Q: The target is a DUF1573 domain-containing protein from Bacteroidota.

Target sequence: MKKSIFLMMLTIMSVTIIFAQRPVKTTKSEESKTVSTDTEVEIGPKAEWAATIIDLGEVQFMVKKDASFTLTNTGNHPLLITSARASCGCTNLKYSQEPILPGKSTELSVTFNGSGNGAFRKSITVQTNASENPTILQITGKVVKNN

Starting minibinder: SSEIVEIYIRMFQEQFRNYLSLLKLKLKKEKDEKKRREIRLRIREFEEMHREDMREIEEQKRYFRENNLSYDKLIDMIEDMMKMMEQFAKQILR

Structure prediction before any mutation:
């Protein structure tokens, strides 16, 4: 247990934190160019979600169901998903920690485990380097118990 | 059997206590006040997720018992929640 956590922590800290901060802070030369060439372009990454609510429809009780949220960087600097967390453990998340280059997209994958009864709404909180405020994603649907 | 479910619930709670201890150690070792505030907030969110997970586990345990359902899917649910707990804690520990 401790060895696994140690290896994970070292890898994540050295790769994601340093890389994400340096590209944003080294844009001084591009800032100068942006000021001289573009009149309405906001400098930095920009997070654009194709949808923030996905309706899973009817989900069979205790049968897993997948959904995918698409994030596009519509800005002019690298975009990072710095964290993503579900409101409960009933929702498994998979996402890339790699920078999303301008104009590129990534997928945040969600697996709902089918727990509960009837209508549900589960939240996912996503932090990026494009805003201090998190983005709230939601999956909705209805768990049905068919025999 | 319901005895096996109770073993899994105990494992889930023990995993939470173990990760919480590691997160508190990370907070104790952090010297940057801004990072300390962020770690404290994430620990509070980790504790809240655990409370929601325990509430869900108890409700589902009651449902399975009352409807005489096989506990296999309930155990699978608890194992998935343990994986999500690990992912959450590792994001803070990074």
């Amino acid at each position: 247990m401790k060895k696994s956590i140690f290896l994970m922590m070292l890898t994540i800290m050295s790769v994601t934190i340093i890389f994400a901060q340096r590209p944003v802070k080294t844009t001084k030369s591009e800032e100068s160019k942006t000021v001289s060439t573009d009149t309405e372009v906001e400098i930095g990454p920009k997070a654009e979600w194709a949808a923030t609510i996905i309706d899973l429809g009817e989900v069979q009780f205790m049968v897993k169901k997948d959904a995918s949220f698409t994030l596009t960087n519509t800005g002019n600097h690298p975009l990072l998903i710095t964290s993503a967390r579900a409101s409960c453990g009933c929702t498994n998340l998979k996402y890339s920690q790699e920078p999303i280059l301008p104009g590129k997209s990534t997928e945040l994958s969600v697996t709902f485990n089918g727990s509960g009864n009837g209508a549900f709404r589960k939240s996912i909180t996503v932090q990026t380097n494009a805003s201090e405020n998190p983005t709230i994603l939601q999956i909705t649907g209805k768990v049905v118990k068919n025999n | 059997s319901s005895e096996i479910v109770e073993i899994y619930i105990r494992m889930f709670q023990e995993q939470f206590r173990n990760y919480l201890s590691l997160l508190k150690l990370k907070l104790k070792k952090e010297k940057d006040e801004k990072k300390r505030r962020e770690i404290r907030l994430r620990i509070r969110e980790f504790e809240e997720m655990h409370r929601e997970d325990m509430r869900e586990i108890e409700e589902q345990k009651r449902y399975f018992r009352e409807n005489n359902l096989s506990y296999d899917k309930l155990i699978d649910m608890i194992e998935d929640m343990m994986k999500m707990m690990e992912q959450f804690a590792k994001q803070i520990l990074r």

The structures and outcomes here are all computed, with nothing measured in a lab.

In the first trial, does the binder change M85H weaken predicted binding?

A: No, predicted binding is stronger. Neither methionine nor histidine at this helix 3 position makes steady contact with the target. A salt bridge appears elsewhere, between binder K34 and target E132, but the local contacts don't explain the gain. M85H is carried forward into the running best.

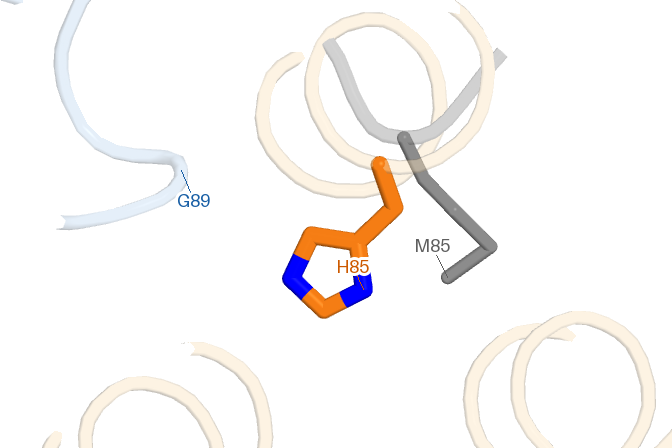
M85H near target G89, with the old side chain gray, the new one orange and target residues blue. Each close-up shows one of several predicted models, with close polar atoms joined by dashes; the discussion ignores those that don't recur across predictions.

Q: Does the D53E variant retain less predicted affinity than the running best?

A: Yes, far less. In helix 2, D53 rests against target C88 and hydrogen-bonds to the backbone of G89. With glutamate, the model finds no reliable binding arrangement. The charge is unchanged, which suggests that one extra carbon spoils the fit to this loop. D53 stays.

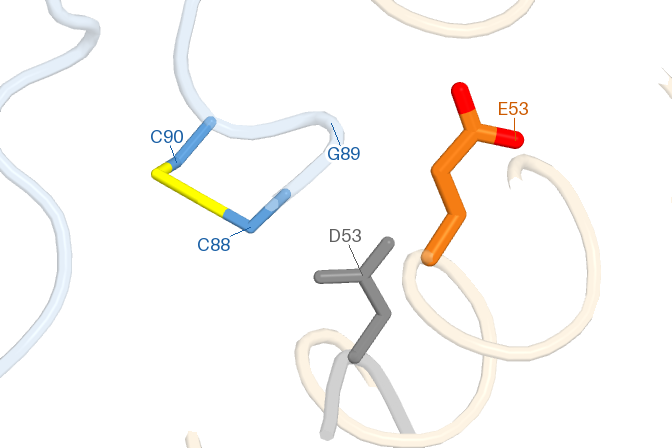
D53E beside target C88, G89 and C90.

Q: Is Q87K predicted to help or hurt?

A: It hurts badly. Q87, in helix 3, hydrogen-bonds to the backbone of target L93, and the lysine variant has no dependable placement. An amide can both donate and accept hydrogen bonds, while lysine only donates and adds a charge, so it may be a poor partner here.

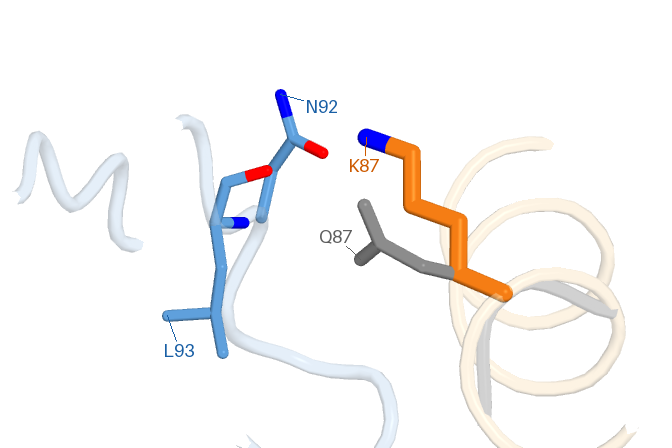
Q87K laid onto the earlier design's pose, with target N92 and L93.

Q: So if I introduce D80P, does computed binding go down?

A: Yes, it drops sharply. D80 forms a salt bridge with target K64, and with proline the complex becomes uncertain. Proline removes the charge and probably also distorts helix 3, since it lacks the backbone NH a helix uses. This trial can't separate those effects.

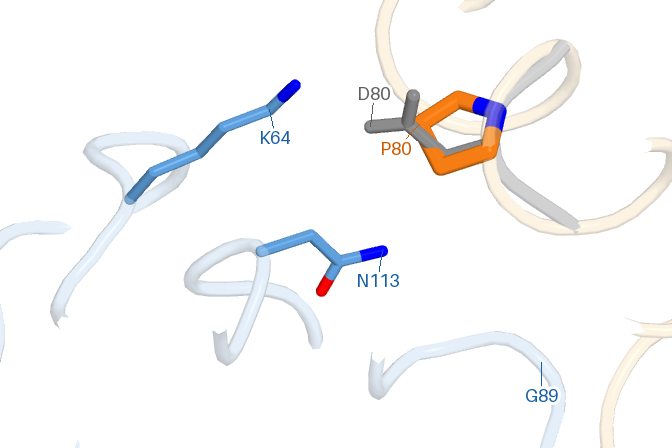
D80P laid onto the earlier design's pose, with target K64, G89 and N113.

Q: Predicted gain, loss or no change from E56L?

A: A loss. E56, in helix 2, lies against target S115 and hydrogen-bonds to the backbone of G116. Leucine only grazes those two, along with C88 and C90, and its side chain cannot hydrogen-bond, so this spot seems to prefer a polar group. Binder Q60 also loses contact with target M62, and binder R94 loses its bond to target T82's backbone. The change is dropped.

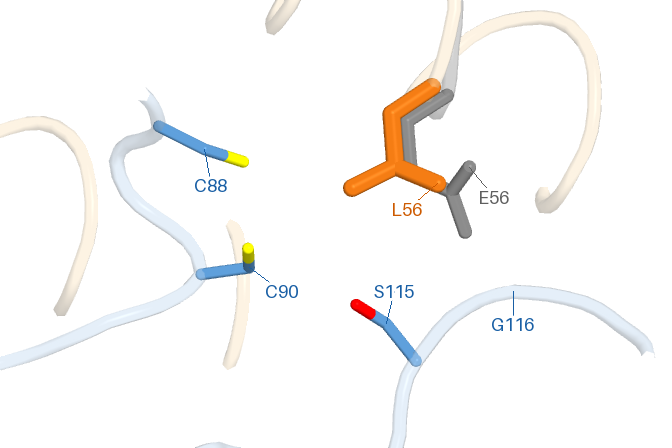
E56L among target C88, C90, S115 and G116.

Q: How does modelled binding shift, if at all, with M81K?

A: It shifts far downward. M81, in helix 3, sits against target G89, and the lysine variant cannot be placed with confidence. Glycine leaves the backbone open to close approach, and lysine would plausibly bury a charge where methionine offers a neutral surface.

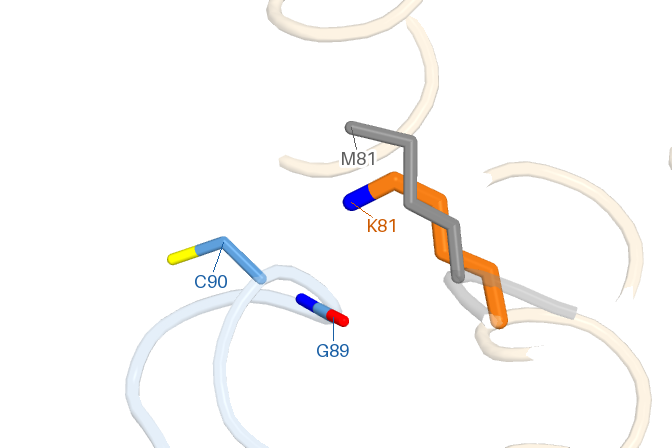
M81K next to target G89 and C90.

Q: Would D53A make this a weaker binder in the prediction?

A: Yes, much weaker, with no trustworthy bound structure. Alanine cannot make aspartate's hydrogen bond to the target's G89 backbone and has less reach toward C88. Shortening this side chain appears as damaging as lengthening it.

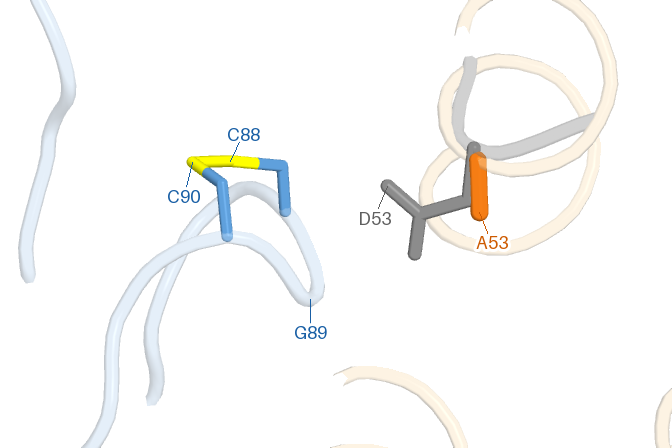
D53A laid onto the earlier design's pose, with target C88, G89 and C90.

Q: Is Y63W expected to retain less affinity than the running best?

A: Yes, much less. Y63, in helix 2, nestles against target F61 and K145, and tryptophan leaves the binder's position unresolved. Being aromatic is apparently not enough: the larger ring may not fit, or the tyrosine hydroxyl may matter.

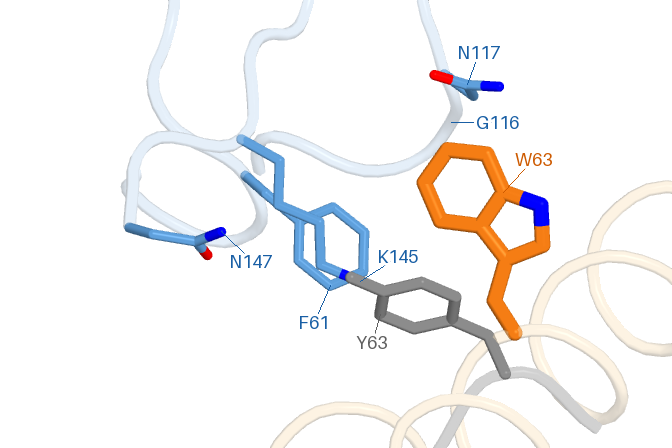
Y63W with target F61, G116, N117 and K145.

Q: Does E56D help or hurt in the model?

A: It helps. Glutamate's hydrogen bond to the target's G116 backbone gives way to one from aspartate to S115. The shorter acid may suit the spacing better, while keeping the polarity that leucine lacked. The gain comes despite binder Q60 losing contact with target M62, and binder M84 with target N92. E56D joins M85H in the running best.

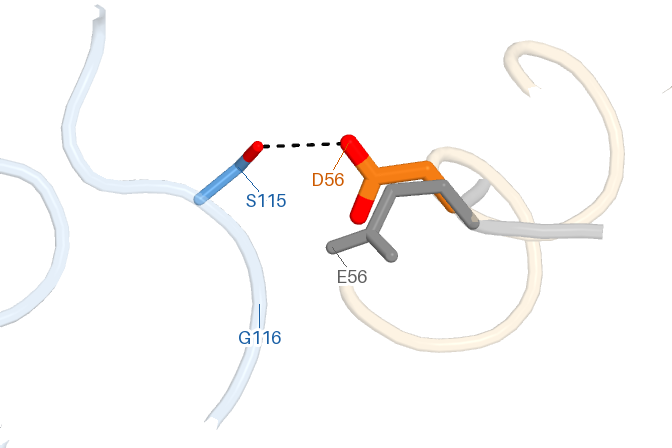
E56D beside target S115 and G116.

Q: If I add M84N, does predicted binding fall?

A: No, it holds about steady. M84, in helix 3, touches target A86 and G89. Asparagine touches G89 and N92 and hydrogen-bonds to the backbones of G89 and T91. The new bonds may just offset the lost nonpolar contact and the cost of taking an amide out of water. M84 stays.

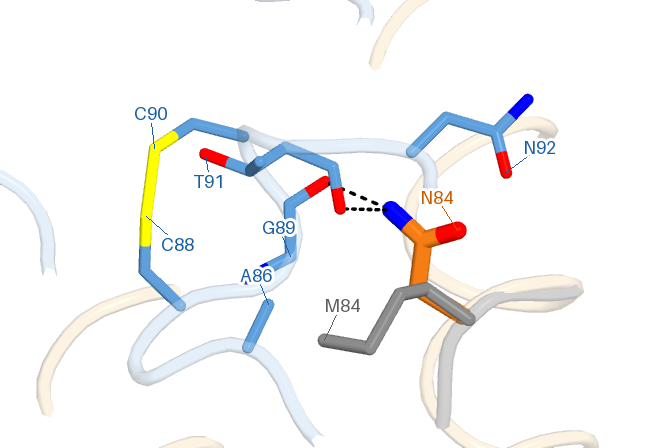
M84N with target A86, G89, T91 and N92.

Q: Is Q60A a computed gain, a loss or neither?

A: A gain. Q60, in helix 2, leans on target F61, whereas alanine meets M62. Binder E52 gains contact with target C88, binder D56 settles against target S115, and binder D76 forms a salt bridge with target K64. Binder M49 and F64 lose contact with target S87 and F61, respectively. The small, helix-friendly side chain may let the surfaces seat better. Q60A is carried forward.

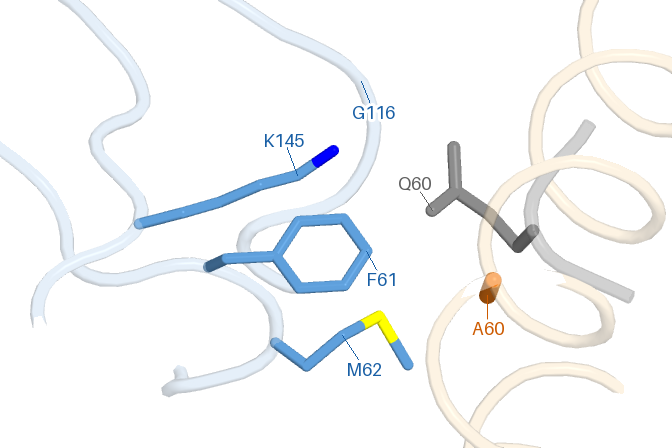
Q60A near target F61, M62, G116 and K145.

Q: Which way, if any, does D53Q move predicted binding?

A: Far downward. Glutamine keeps the hydrogen bond to target G89's backbone and presses against that residue, so the bond alone is not sufficient. Binder M49 moves from target C88 to G89, and binder E59 gains contact with target F61. Meanwhile, binder E52 loses its salt bridge to target K122, and binder M81 comes off G89. As with glutamate, the extra length may disturb the fit. D53 stays.

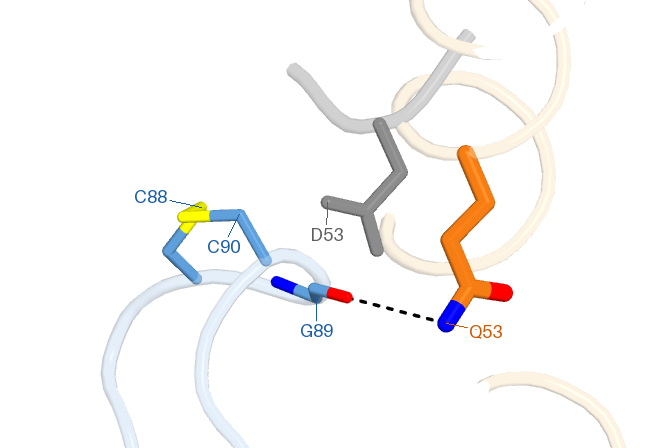
D53Q beside target C88, G89 and C90.

Q: Does L69E make the binder weaker, as modelled?

A: Not weaker, just about equivalent. Position 69 is in a binder loop, and neither side chain has steady contact with the target, which probably explains the tolerance. L69 stays.

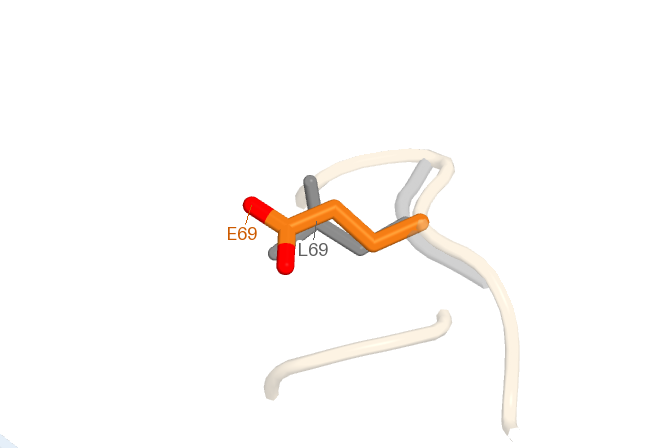
L69E, with no target residue close enough to draw.

Q: Now that the running best includes Q60A, does M84N retain less predicted affinity?

A: No, about the same again. Methionine now lies against target N92 and L93, while asparagine keeps the N92 contact and hydrogen-bonds to the G89 backbone. It looks like another even trade, and M84 remains.

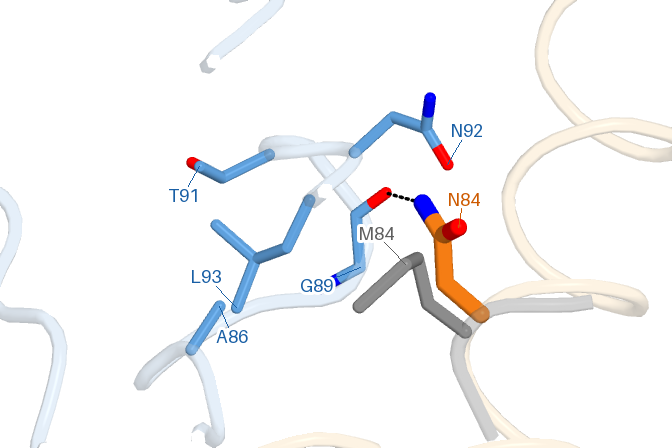
M84N with target G89, T91, N92 and L93.

Q: Is H50Y expected to help or hurt?

A: Neither, to any clear degree. Although position 50 is in helix 2, neither ring engages the target steadily, so the swap likely has little to alter. H50 stays.

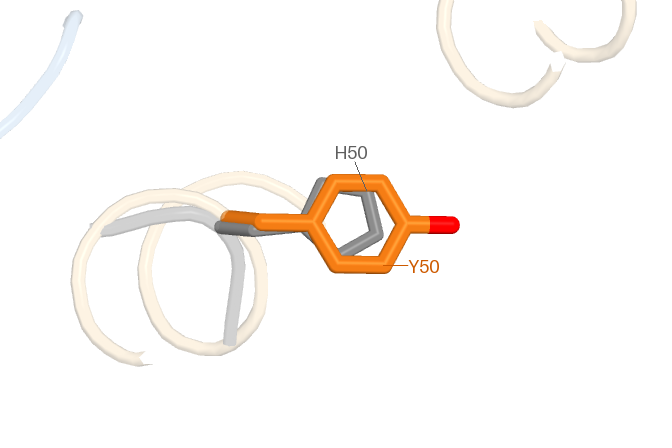
H50Y, with no target residue near enough to show.

Q: And with D53L, does computed binding go down?

A: Yes, steeply, and no credible complex emerges. Leucine branches like aspartate but cannot make its hydrogen bond to target G89's backbone. Taken with alanine, glutamate and glutamine, this suggests the site needs a side chain that is both short and polar. D53 stays.

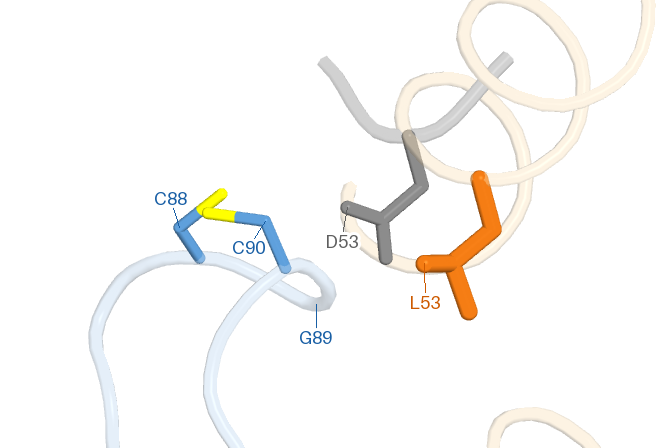
D53L beside target C88, G89 and C90.

Q: Which design is best overall?

A: M85H+E56D+Q60A, which is predicted to bind far better than the start, with a confidently modelled interface.

Final sequence: SSEIVEIYIRMFQEQFRNYLSLLKLKLKKEKDEKKRREIRLRIREFEEMHREDMRDIEEAKRYFRENNLSYDKLIDMIEDMMKMHEQFAKQILR

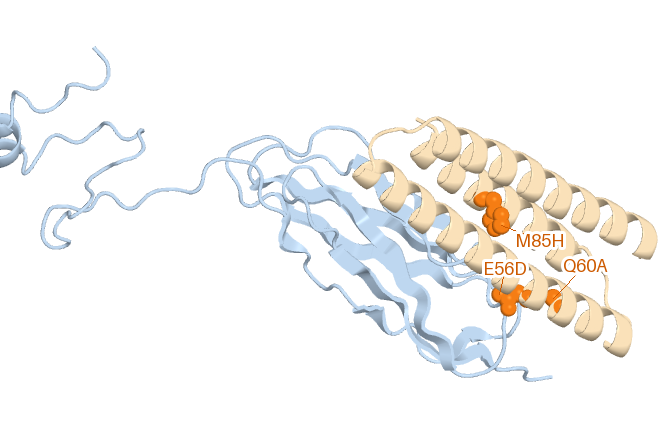
The whole final complex, with the target pale blue, the binder pale orange and the side chains that differ from the start as orange spheres.

Q: What does this target want from a binder?

A: The predictions favor a close fit of helices 2 and 3 around the target's C88–G89 loop, with binder D53 bonding to the backbone and neutral M81 alongside. They also favor a short acid at binder position 56 for target S115, a small residue at 60 against target M62, and tyrosine at 63 against target F61 and K145. Binder D80 pairs with target K64, and glutamine is preferred to lysine at 87. Histidine is favored at 85, for unclear reasons.

Binder E45, E52, E59 and D76 form modelled salt bridges with target R85, K122, K145 and K64, respectively, though no trial tests them. Binder position 84 accepts methionine or asparagine, and 50 and 69 tolerate the changes tried.

The predictions argue against replacing D53, and against leucine at 56, tryptophan at 63, proline at 80 and lysine at 81 or 87.